A methionine on one strand of the target, a TF-B3 domain-containing protein from Malvaceae, offered its flexible, nonpolar side chain to all three CDR loops of the starting nanobody.

Target sequence: MENSGARNKKIKAEHDDINDPWCIKKKLCQSDISGGLSRLLLGSDCVESHILPFWNDDQIAKIKEGLPVTVLDCNTMTEHEMVFKKWNNGANVLMKNWVNDFVKRRELKLGDEIGLFWDNHCSIFKFAVLDQAAS

Starting nanobody, numbered sequentially rather than by an antibody scheme: QVQLQESGGGLVQAGGSLRLSCAVSGIDFSKSLLYWYRQAPGKQRELVAIITLSGLTRYADSAKGRFTISRDNTKNTVYLQMDNLKPEDTAVYYCNAFSLLRQYWGQGTQVTVSS

Backbone model:
């Protein structure tokens, strides 16, 4: 009856839950919340393993200067235009509008855990708040 | 209760056109990503087209230039206009919606293109 694996998206009668697709899970640190650069810092291992393999040469070529990306907030179903950039020191960031469109809008605080992944079908990032910090 | 109901399938001659519709209820349609997939006999289900919340569209290579996805948020309906149909377009076409971390599937509508 069922004919698809996880890679091909499961096909069920009612719905498929996304069972932990978040290749990037991050507890927000102070620089993510109050930084003047308006950026979310991403772990290099996750980026190299779960994002870069899906990007073509043109996209890879643009990450040093900044690759325009759309980020869908899956808790609110709102789309946000941002930039993925790899800084000279090797840090990977999502920037442009991070503070206004996420920190302020979602009232994110130190220690909140967020999830992020690249959905190659839609060519967008998908974002969610996975766990809210205590008190 | 979320429901996705496809319609508009049928038998058509090669070179012809069909318009598929998918009526959606039970979720906030205007805040959903909408997709068309298809599955031909003996093949894996494949993506055909996507339309985002803001109306941006993407197409599989096999559909580019011939198929058009669109949405009408006042009728909670997503469409697939299929032009210049070929026998290899024969498949069951499935509507899919993504909303709030879940994907929902319709039961599909058969499209058969004869030579």
């Amino acid at each position: 009856m069922e004919n698809s694996g996880a890679r091909n998206k499961k096909i069920k009668a009612e719905h498929d839950d996304i069972n932990d697709p978040w290749c990037i899970k991050k507890k927000l640190c102070q620089s993510d919340i109050s930084g003047g650069l308006s950026r979310l810092l991403l772990g290099s291992d996750c980026v190299e393993s779960h994002i870069l393999p899906f990007w073509n040469d043109d996209q890879i070529a643009k990450i040093k200067e900044g690759l325009p990306v759309t980020v869908l907030d899956c808790n609110t179903m709102t789309e946000h235009e941002m930039v993925f950039k790899k800084w000279n020191n090797g840090a990977n960031v999502l920037m442009k509008n991070w503070v206004n469109d996420f920190v302020k809008r979602r009232e994110l605080k130190l220690g909140d855990e967020i999830g992020l992944f690249w959905d190659n079908h839609c060519s967008i990032f998908k974002f969610a708040v996975l766990d809210q910090a205590a008190s | 209760q979320v429901q996705l109901q496809e319609s508009g399938g049928g038998l058509v001659q090669a070179g012809g056109s069909l318009r598929l519709s998918c009526a959606v209820s039970g979720i906030d349609f205007s805040k959903s990503l909408l997709y068309w997939y298809r599955q031909a006999p003996g093949k894996q289900r494949e993506l055909v087209a996507i339309i985002t919340l803001s109306g941006l569209t993407r197409y599989a290579d096999s559909a580019k230039g011939r198929f058009t996805i669109s949405r009408d948020n006042t009728k909670n309906t997503v469409y697939l206009q299929m032009d210049n149909l070929k026998p290899e377009d024969t498949a069951v076409y499935y509507c899919n919606a993504f909303s709030l971390l879940r994907q929902y599937w319709g039961q599909g509508t058969q499209v058969t293109v004869s030579s």

All structures and binding outcomes here were computed, and none was measured. Around that methionine, Met77, the binder met the target's Leu72, Cys74 and Glu79. It also reached the His121 and Cys122 loop, and CDR3 ran along the target's N-terminal stretch from His15 to Ile18. Each mutant was built on the working design, the best found up to that point.

## Mutant 1: S32T+L53Y

The S32T+L53Y substitutions sharply reduced predicted affinity. Ser32 in CDR1 had grazed the target's Met77, while Leu53 in CDR2 had rested against it. The mutant could not be placed reliably. Added bulk near the methionine may have been responsible, but neither edit was tested alone.

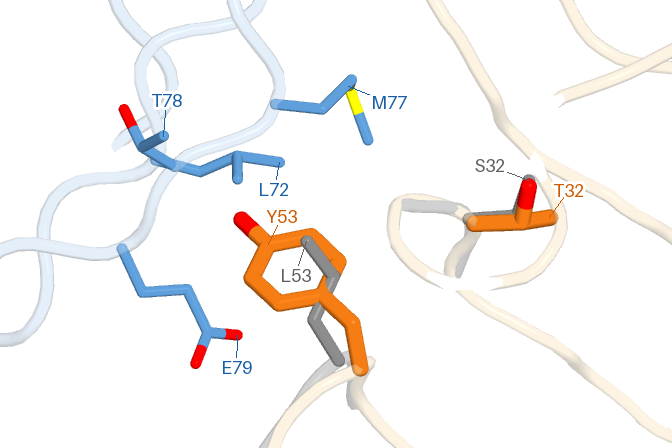
S32T+L53Y is laid onto the earlier pose near Met77 and Glu79, with old side chains gray, new ones orange and target residues blue. The close-ups each come from a single predicted structure, whose polar contacts are dashed; the discussion ignores those that don't recur across predictions.

## Mutant 2: L33I+G55N

Predicted binding after L33I+G55N improved greatly. In CDR1, Leu33 had lain against the target's Leu72, whereas Ile33, branched closer to the backbone, met Cys122. CDR2 position 55 made no lasting contact as either residue. The binder's Leu53 gained the target's Glu79, and its Lys31 drew back from Met77. Repacking may have helped, though the credit could not be divided. This became the working design.

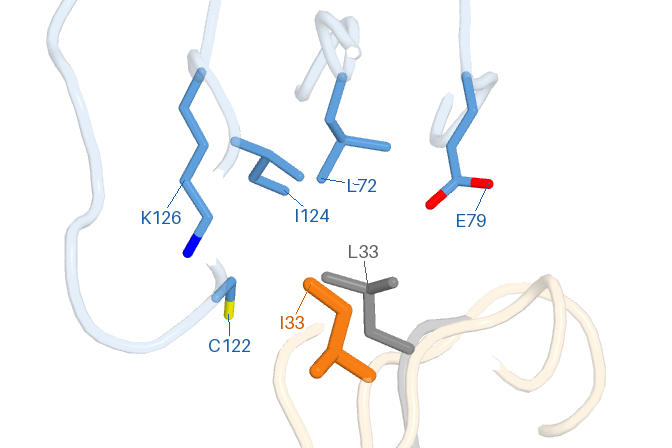
L33I is shown among the target's Leu72, Cys122 and Ile124.

## Mutant 3: Q103P

Against the target, Q103P was predicted to perform far worse than the working design. Gln103 in CDR3 had shared a backbone hydrogen bond with the target's Asp16, and the mutant had no dependable pose. Proline lacks an amide hydrogen and restricts the backbone, either of which could have disturbed this end of the loop.

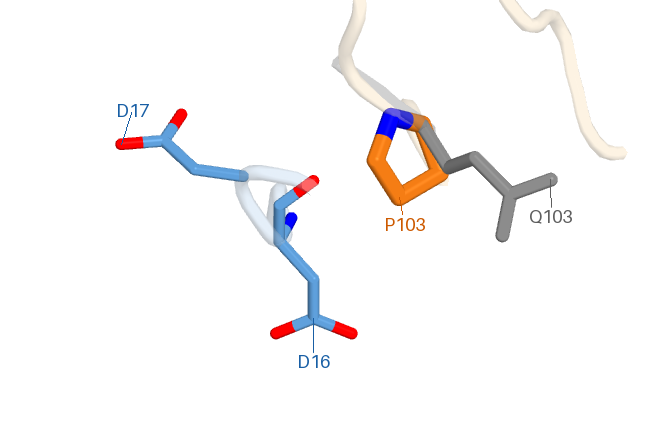
Q103P is laid onto the earlier pose beside the target's Asp16 and Asp17.

## Mutant 4: S54D+L101F

Per the model, S54D+L101F lowered affinity steeply. Ser54 in CDR2 had hydrogen-bonded to the target's Glu79. Leu101 in CDR3 had nestled against the target's Ile18, Trp22 and Cys74, with a backbone hydrogen bond to Ile18. No trustworthy complex emerged. Aspartate may have repelled Glu79, and phenylalanine may have fitted the leucine's place poorly.

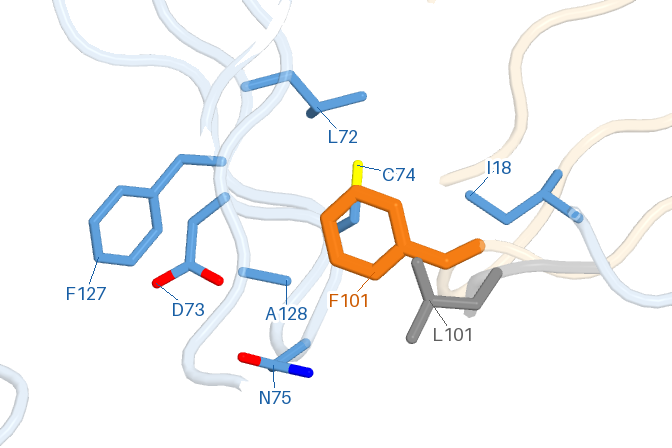
L101F is laid onto the earlier pose near the target's Ile18, Cys74 and Ala128.

## Mutant 5: S99Y+Q103D

The S99Y+Q103D substitutions were roughly neutral for predicted affinity. In CDR3, Tyr99 leaned on the target's Met77, which serine had only brushed. Asp103 lost the backbone bond to the target's Asp16 and skimmed Glu14 and His15. The binder shifted, bringing its Leu101 against the target's Ala128. Gains and losses may have canceled, and neither edit was kept.

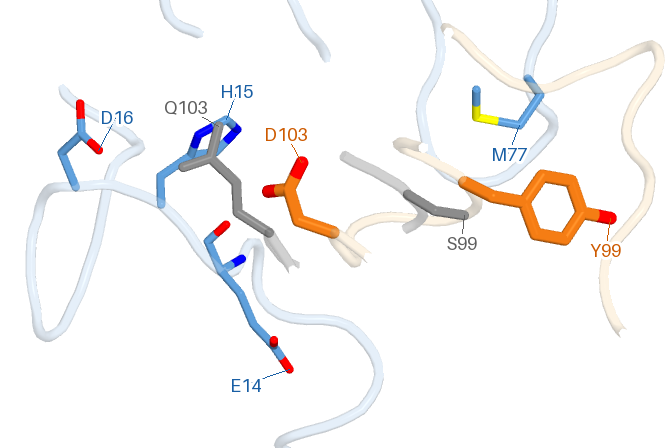
S99Y+Q103D is shown with the target's Glu14, His15, Asp16 and Met77.

## Mutant 6: L101F+R102T

Computed binding after L101F+R102T was reduced. In CDR3, Phe101 kept the target's Trp22 and Cys74 and added Asn75 and Ala128, but lost Ile18 and its backbone bond. Thr102 gave up arginine's contact with the target's His15 and its salt bridge to Asp17. The pose moved, returning the binder's Lys31 to Met77. The new contacts apparently did not make up for the loosened hold on the N-terminal stretch.

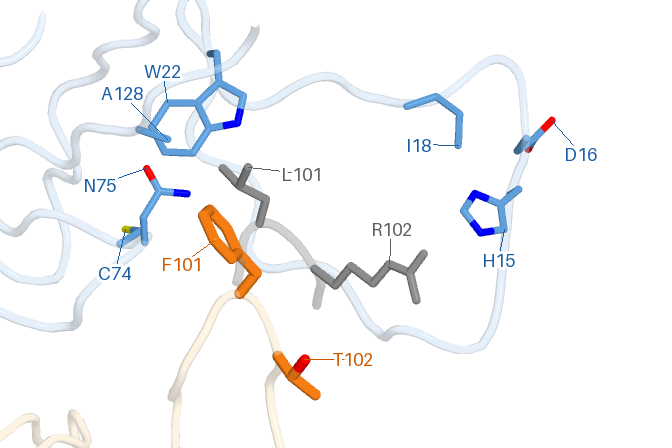
L101F+R102T is shown near the target's His15, Ile18, Trp22 and Cys74.

## Mutant 7: K31M+R102Y

The K31M+R102Y mutant fared far worse than the working design in the prediction. Lys31 in CDR1 had only skirted the target's Thr76 and Met77, while Arg102 in CDR3 had engaged His15 and Asp17. Both edits removed a positive charge, but with the pose left uncertain, neither could be singled out.

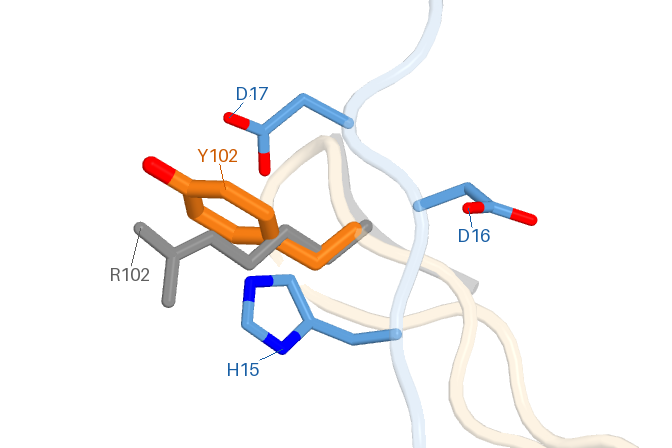
R102Y is laid onto the earlier pose beside the target's His15, Asp16 and Asp17.

## Mutant 8: L101G

Per the model, L101G cut affinity severely. Glycine retained only a faint contact with the target's Cys74, losing Ile18 and Trp22, and the binder moved. This single edit suggested that the leucine anchored CDR3 in a hydrophobic patch, although glycine's flexibility may also have unsettled the loop.

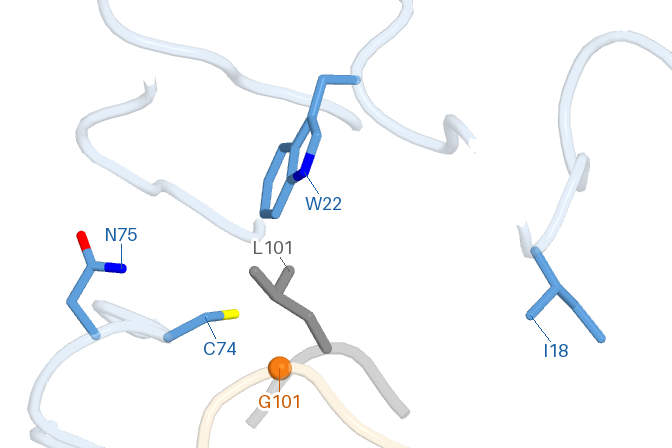
L101G is shown with the target's Ile18, Trp22 and Cys74.

## Mutant 9: S54Y+R102H

The S54Y+R102H substitutions greatly reduced predicted affinity. They replaced the small CDR2 residue bonded to the target's Glu79 and the CDR3 arginine paired with Asp17. The model found no convincing arrangement. Tyrosine may have been too long to stand in for serine, though the histidine's share was unknown.

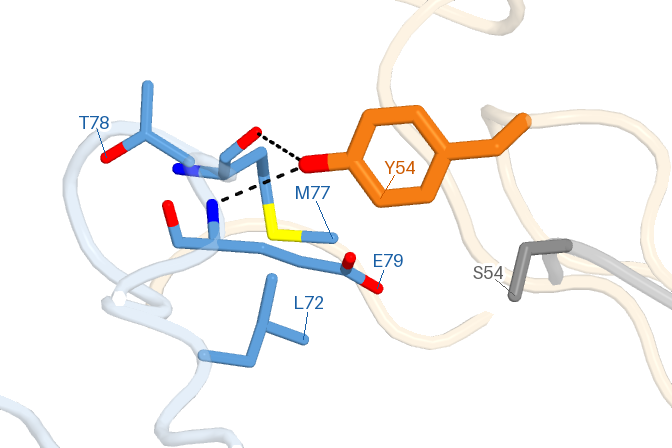
S54Y is shown near the target's Leu72, Met77 and Glu79.

## Mutant 10: K31I+F98D

Modelled binding after K31I+F98D fell drastically. Lys31 had sat at the edge of the interface, but Phe98 in CDR3 had pressed against the target's Cys74, Met77 and Lys126. The mutant had no reliable pose. Exchanging a ring for a carboxylate beside nonpolar side chains was plausibly costly, but the CDR1 edit could also have contributed.

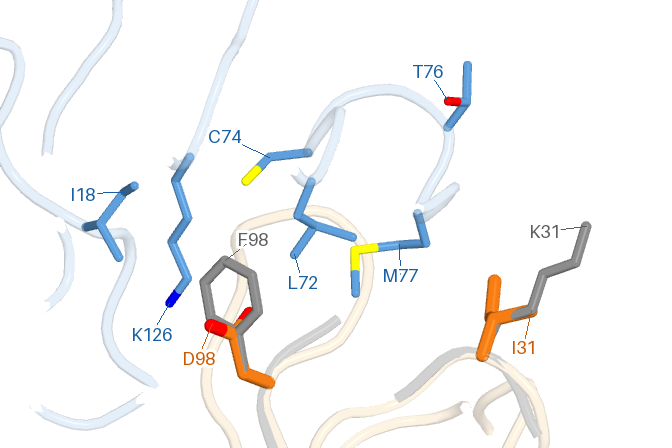
K31I+F98D is laid onto the earlier pose near the target's Cys74, Thr76, Met77 and Lys126.

## Mutant 11: Y104F

Against the target, Y104F was predicted to perform on par with the working design. Both rings at this CDR3 position lay against the target's His15, so the hydroxyl seemed dispensable. The edit was not carried forward.

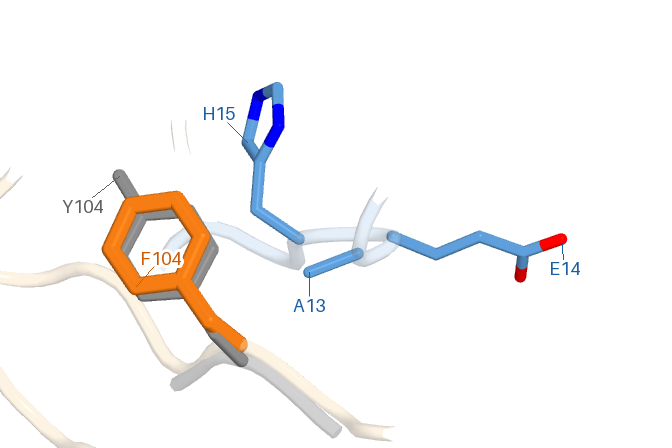
Y104F is shown beside the target's Ala13, Glu14 and His15.

## Mutant 12: F98Y

Per the model, F98Y boosted affinity. Tyr98 in CDR3 touched the same target residues as phenylalanine: Cys74, Met77 and Lys126. A hydroxyl might suit the polar surroundings of a lysine, but no new hydrogen bond appeared and the contacts did not explain the gain. The edit joined the working design.

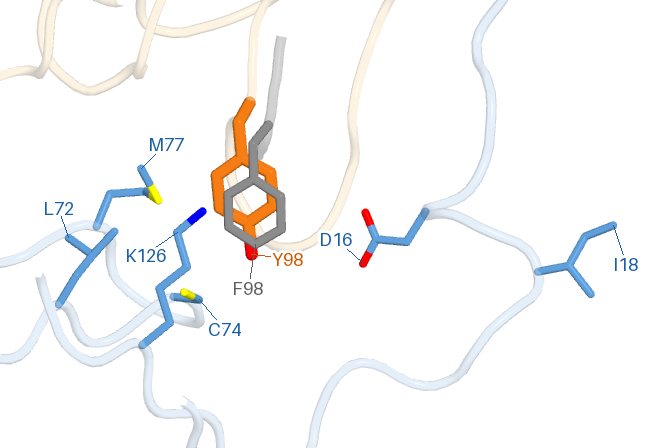
F98Y is shown among the target's Cys74, Met77 and Lys126.

## Mutant 13: R102N

The R102N substitution was about neutral for predicted affinity. In the updated working design, Arg102 merely brushed the target's Asp16, with no salt bridge to Asp17. Asparagine made no persistent contact and the pose shifted, but there was apparently little to lose at this CDR3 position. Arginine stayed.

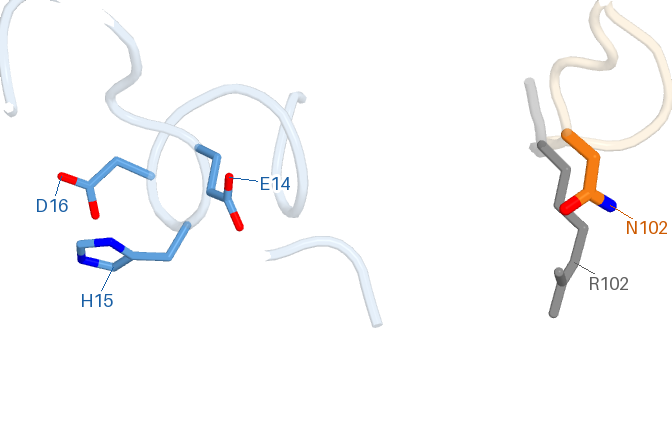
R102N is shown near the target's Glu14, His15 and Asp16.

## Mutant 14: K31R+S99D

Predicted binding after K31R+S99D dropped sharply. Both original residues, in CDR1 and CDR3, had only light contact with the target's Met77, and the mutant could not be positioned with confidence. Aspartate may have been unwelcome beside the methionine, or arginine may have been a poor replacement despite keeping the charge.

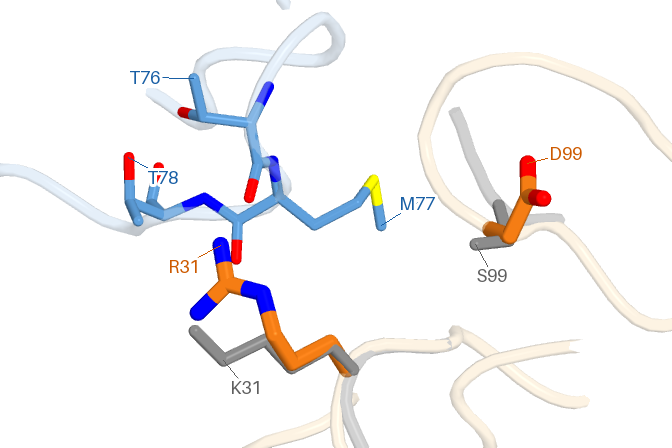
K31R+S99D is laid onto the earlier pose by the target's Thr76, Met77 and Thr78.

## Mutant 15: K31Y

The K31Y mutant was computed to perform far worse than the working design. Tyr31 in CDR1 made fuller contact with the target's Met77 than lysine had, yet the binder shifted. Every mutant that replaced Lys31 had now done badly, though only this one isolated the position. The lysine's slight contacts did not explain that sensitivity.

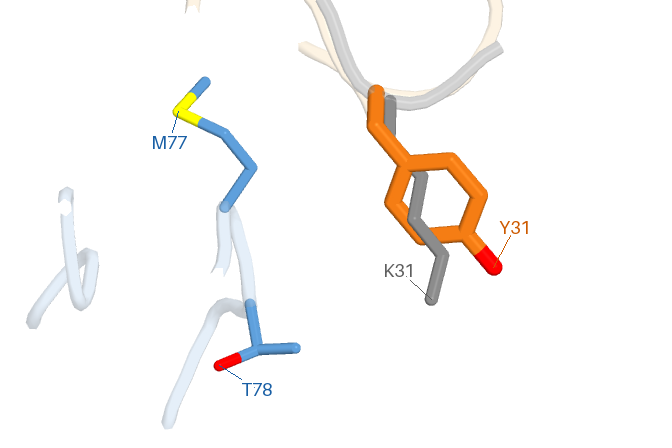
K31Y is shown beside the target's Met77 and Thr78.

## Mutant 16: R102Y

Per the model, R102Y left affinity essentially unaltered. Tyr102 settled against the target's His15 and Asp17, where arginine had only grazed Asp16, but the added contact brought no benefit and the edit was dropped. Its tolerance here cast suspicion on K31M in mutant 7, although that mutant still carried Phe98.

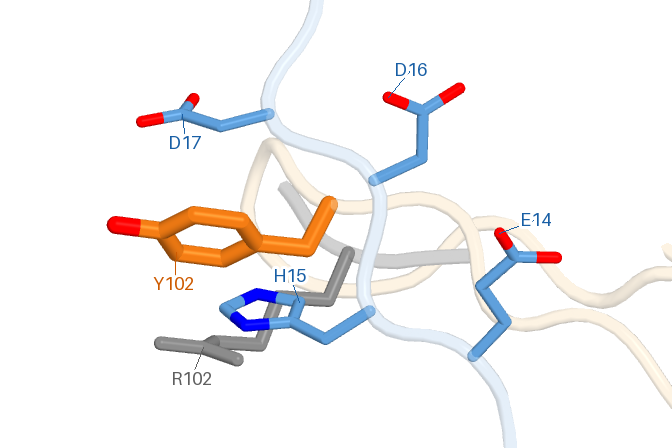
R102Y is shown with the target's His15, Asp16 and Asp17.

## Mutant 17: I33Y+S99Y

The I33Y+S99Y substitutions enhanced predicted affinity. Tyr33 in CDR1 kept isoleucine's contact with the target's Cys122, reached Leu72 and Ile124, and hydrogen-bonded to Glu79. Tyr99 in CDR3 covered Met77, which serine had scarcely reached. The binder's Leu53 also gained Met77, and its Arg58 bonded to the backbone of the target's His121. Tyrosine seemed well suited to a nonpolar patch bordered by a carboxylate, but neither edit was isolated. Both were kept.

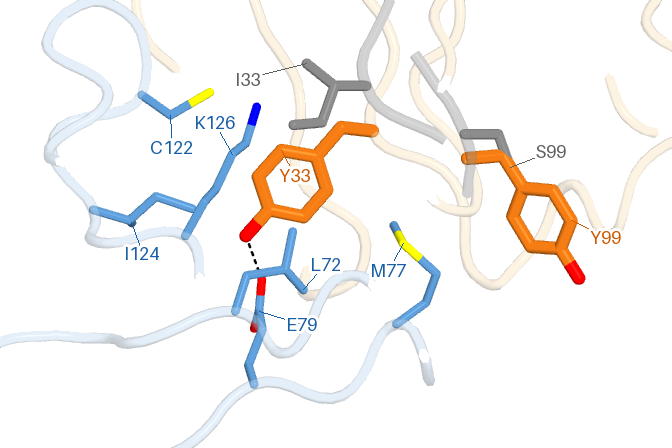
I33Y+S99Y is shown with the target's Leu72, Met77, Glu79, Cys122 and Ile124.

## What the target wanted

Mutant 17 was the best design overall. It differed from the start by L33Y+G55N+F98Y+S99Y and was predicted to bind far better, with a confidently modelled interface.

Final nanobody: QVQLQESGGGLVQAGGSLRLSCAVSGIDFSKSYLYWYRQAPGKQRELVAIITLSNLTRYADSAKGRFTISRDNTKNTVYLQMDNLKPEDTAVYYCNAYYLLRQYWGQGTQVTVSS

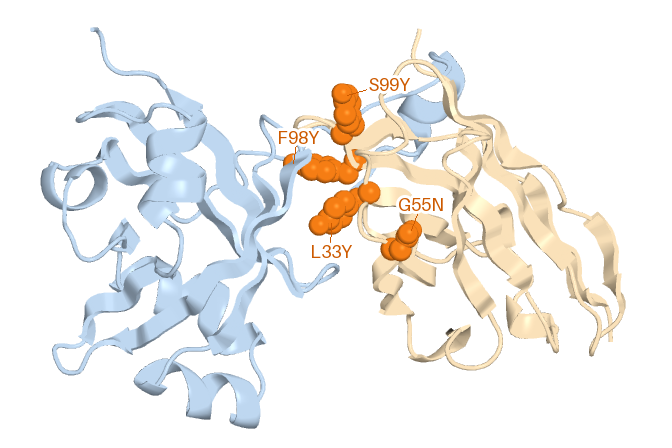
The whole final complex is shown with the target pale blue, the binder pale orange and side chains that differ from the start as orange spheres.

The predictions favored aromatic and aliphatic side chains around the target's Met77, supplied by the binder's Leu53, Tyr98, Tyr99 and Leu100. Tyrosine beat phenylalanine at 98, and leucine remained the preferred residue at 101, against the target's Trp22 and Cys74. At binder position 33, the best design used a ring to span the target's Leu72, Cys122 and Ile124, with a hydroxyl that joined Ser54 in bonding to Glu79.

Several unedited binder residues completed the interface. Tyr35, Leu47 and Ile50 lay against the target's His121 and Cys122 loop, and Arg58 bonded to Ser123 and the backbone of Asn120 and His121. Framework Val2 met the target's Ala13, while Trp105 bonded to Glu14 and Asp16. Binder position 102 tolerated asparagine or tyrosine once Tyr98 was present, and 104 tolerated phenylalanine.

The predictions most clearly disfavored glycine at binder position 101, proline at 103 and tyrosine at 31, where lysine was the safest choice. Paired edits also cautioned, less directly, against aspartate at 54, 98 or 99, tyrosine at 53 or 54, and phenylalanine at 101. Extra contact alone, even with the target's Met77, did not ensure better predicted binding.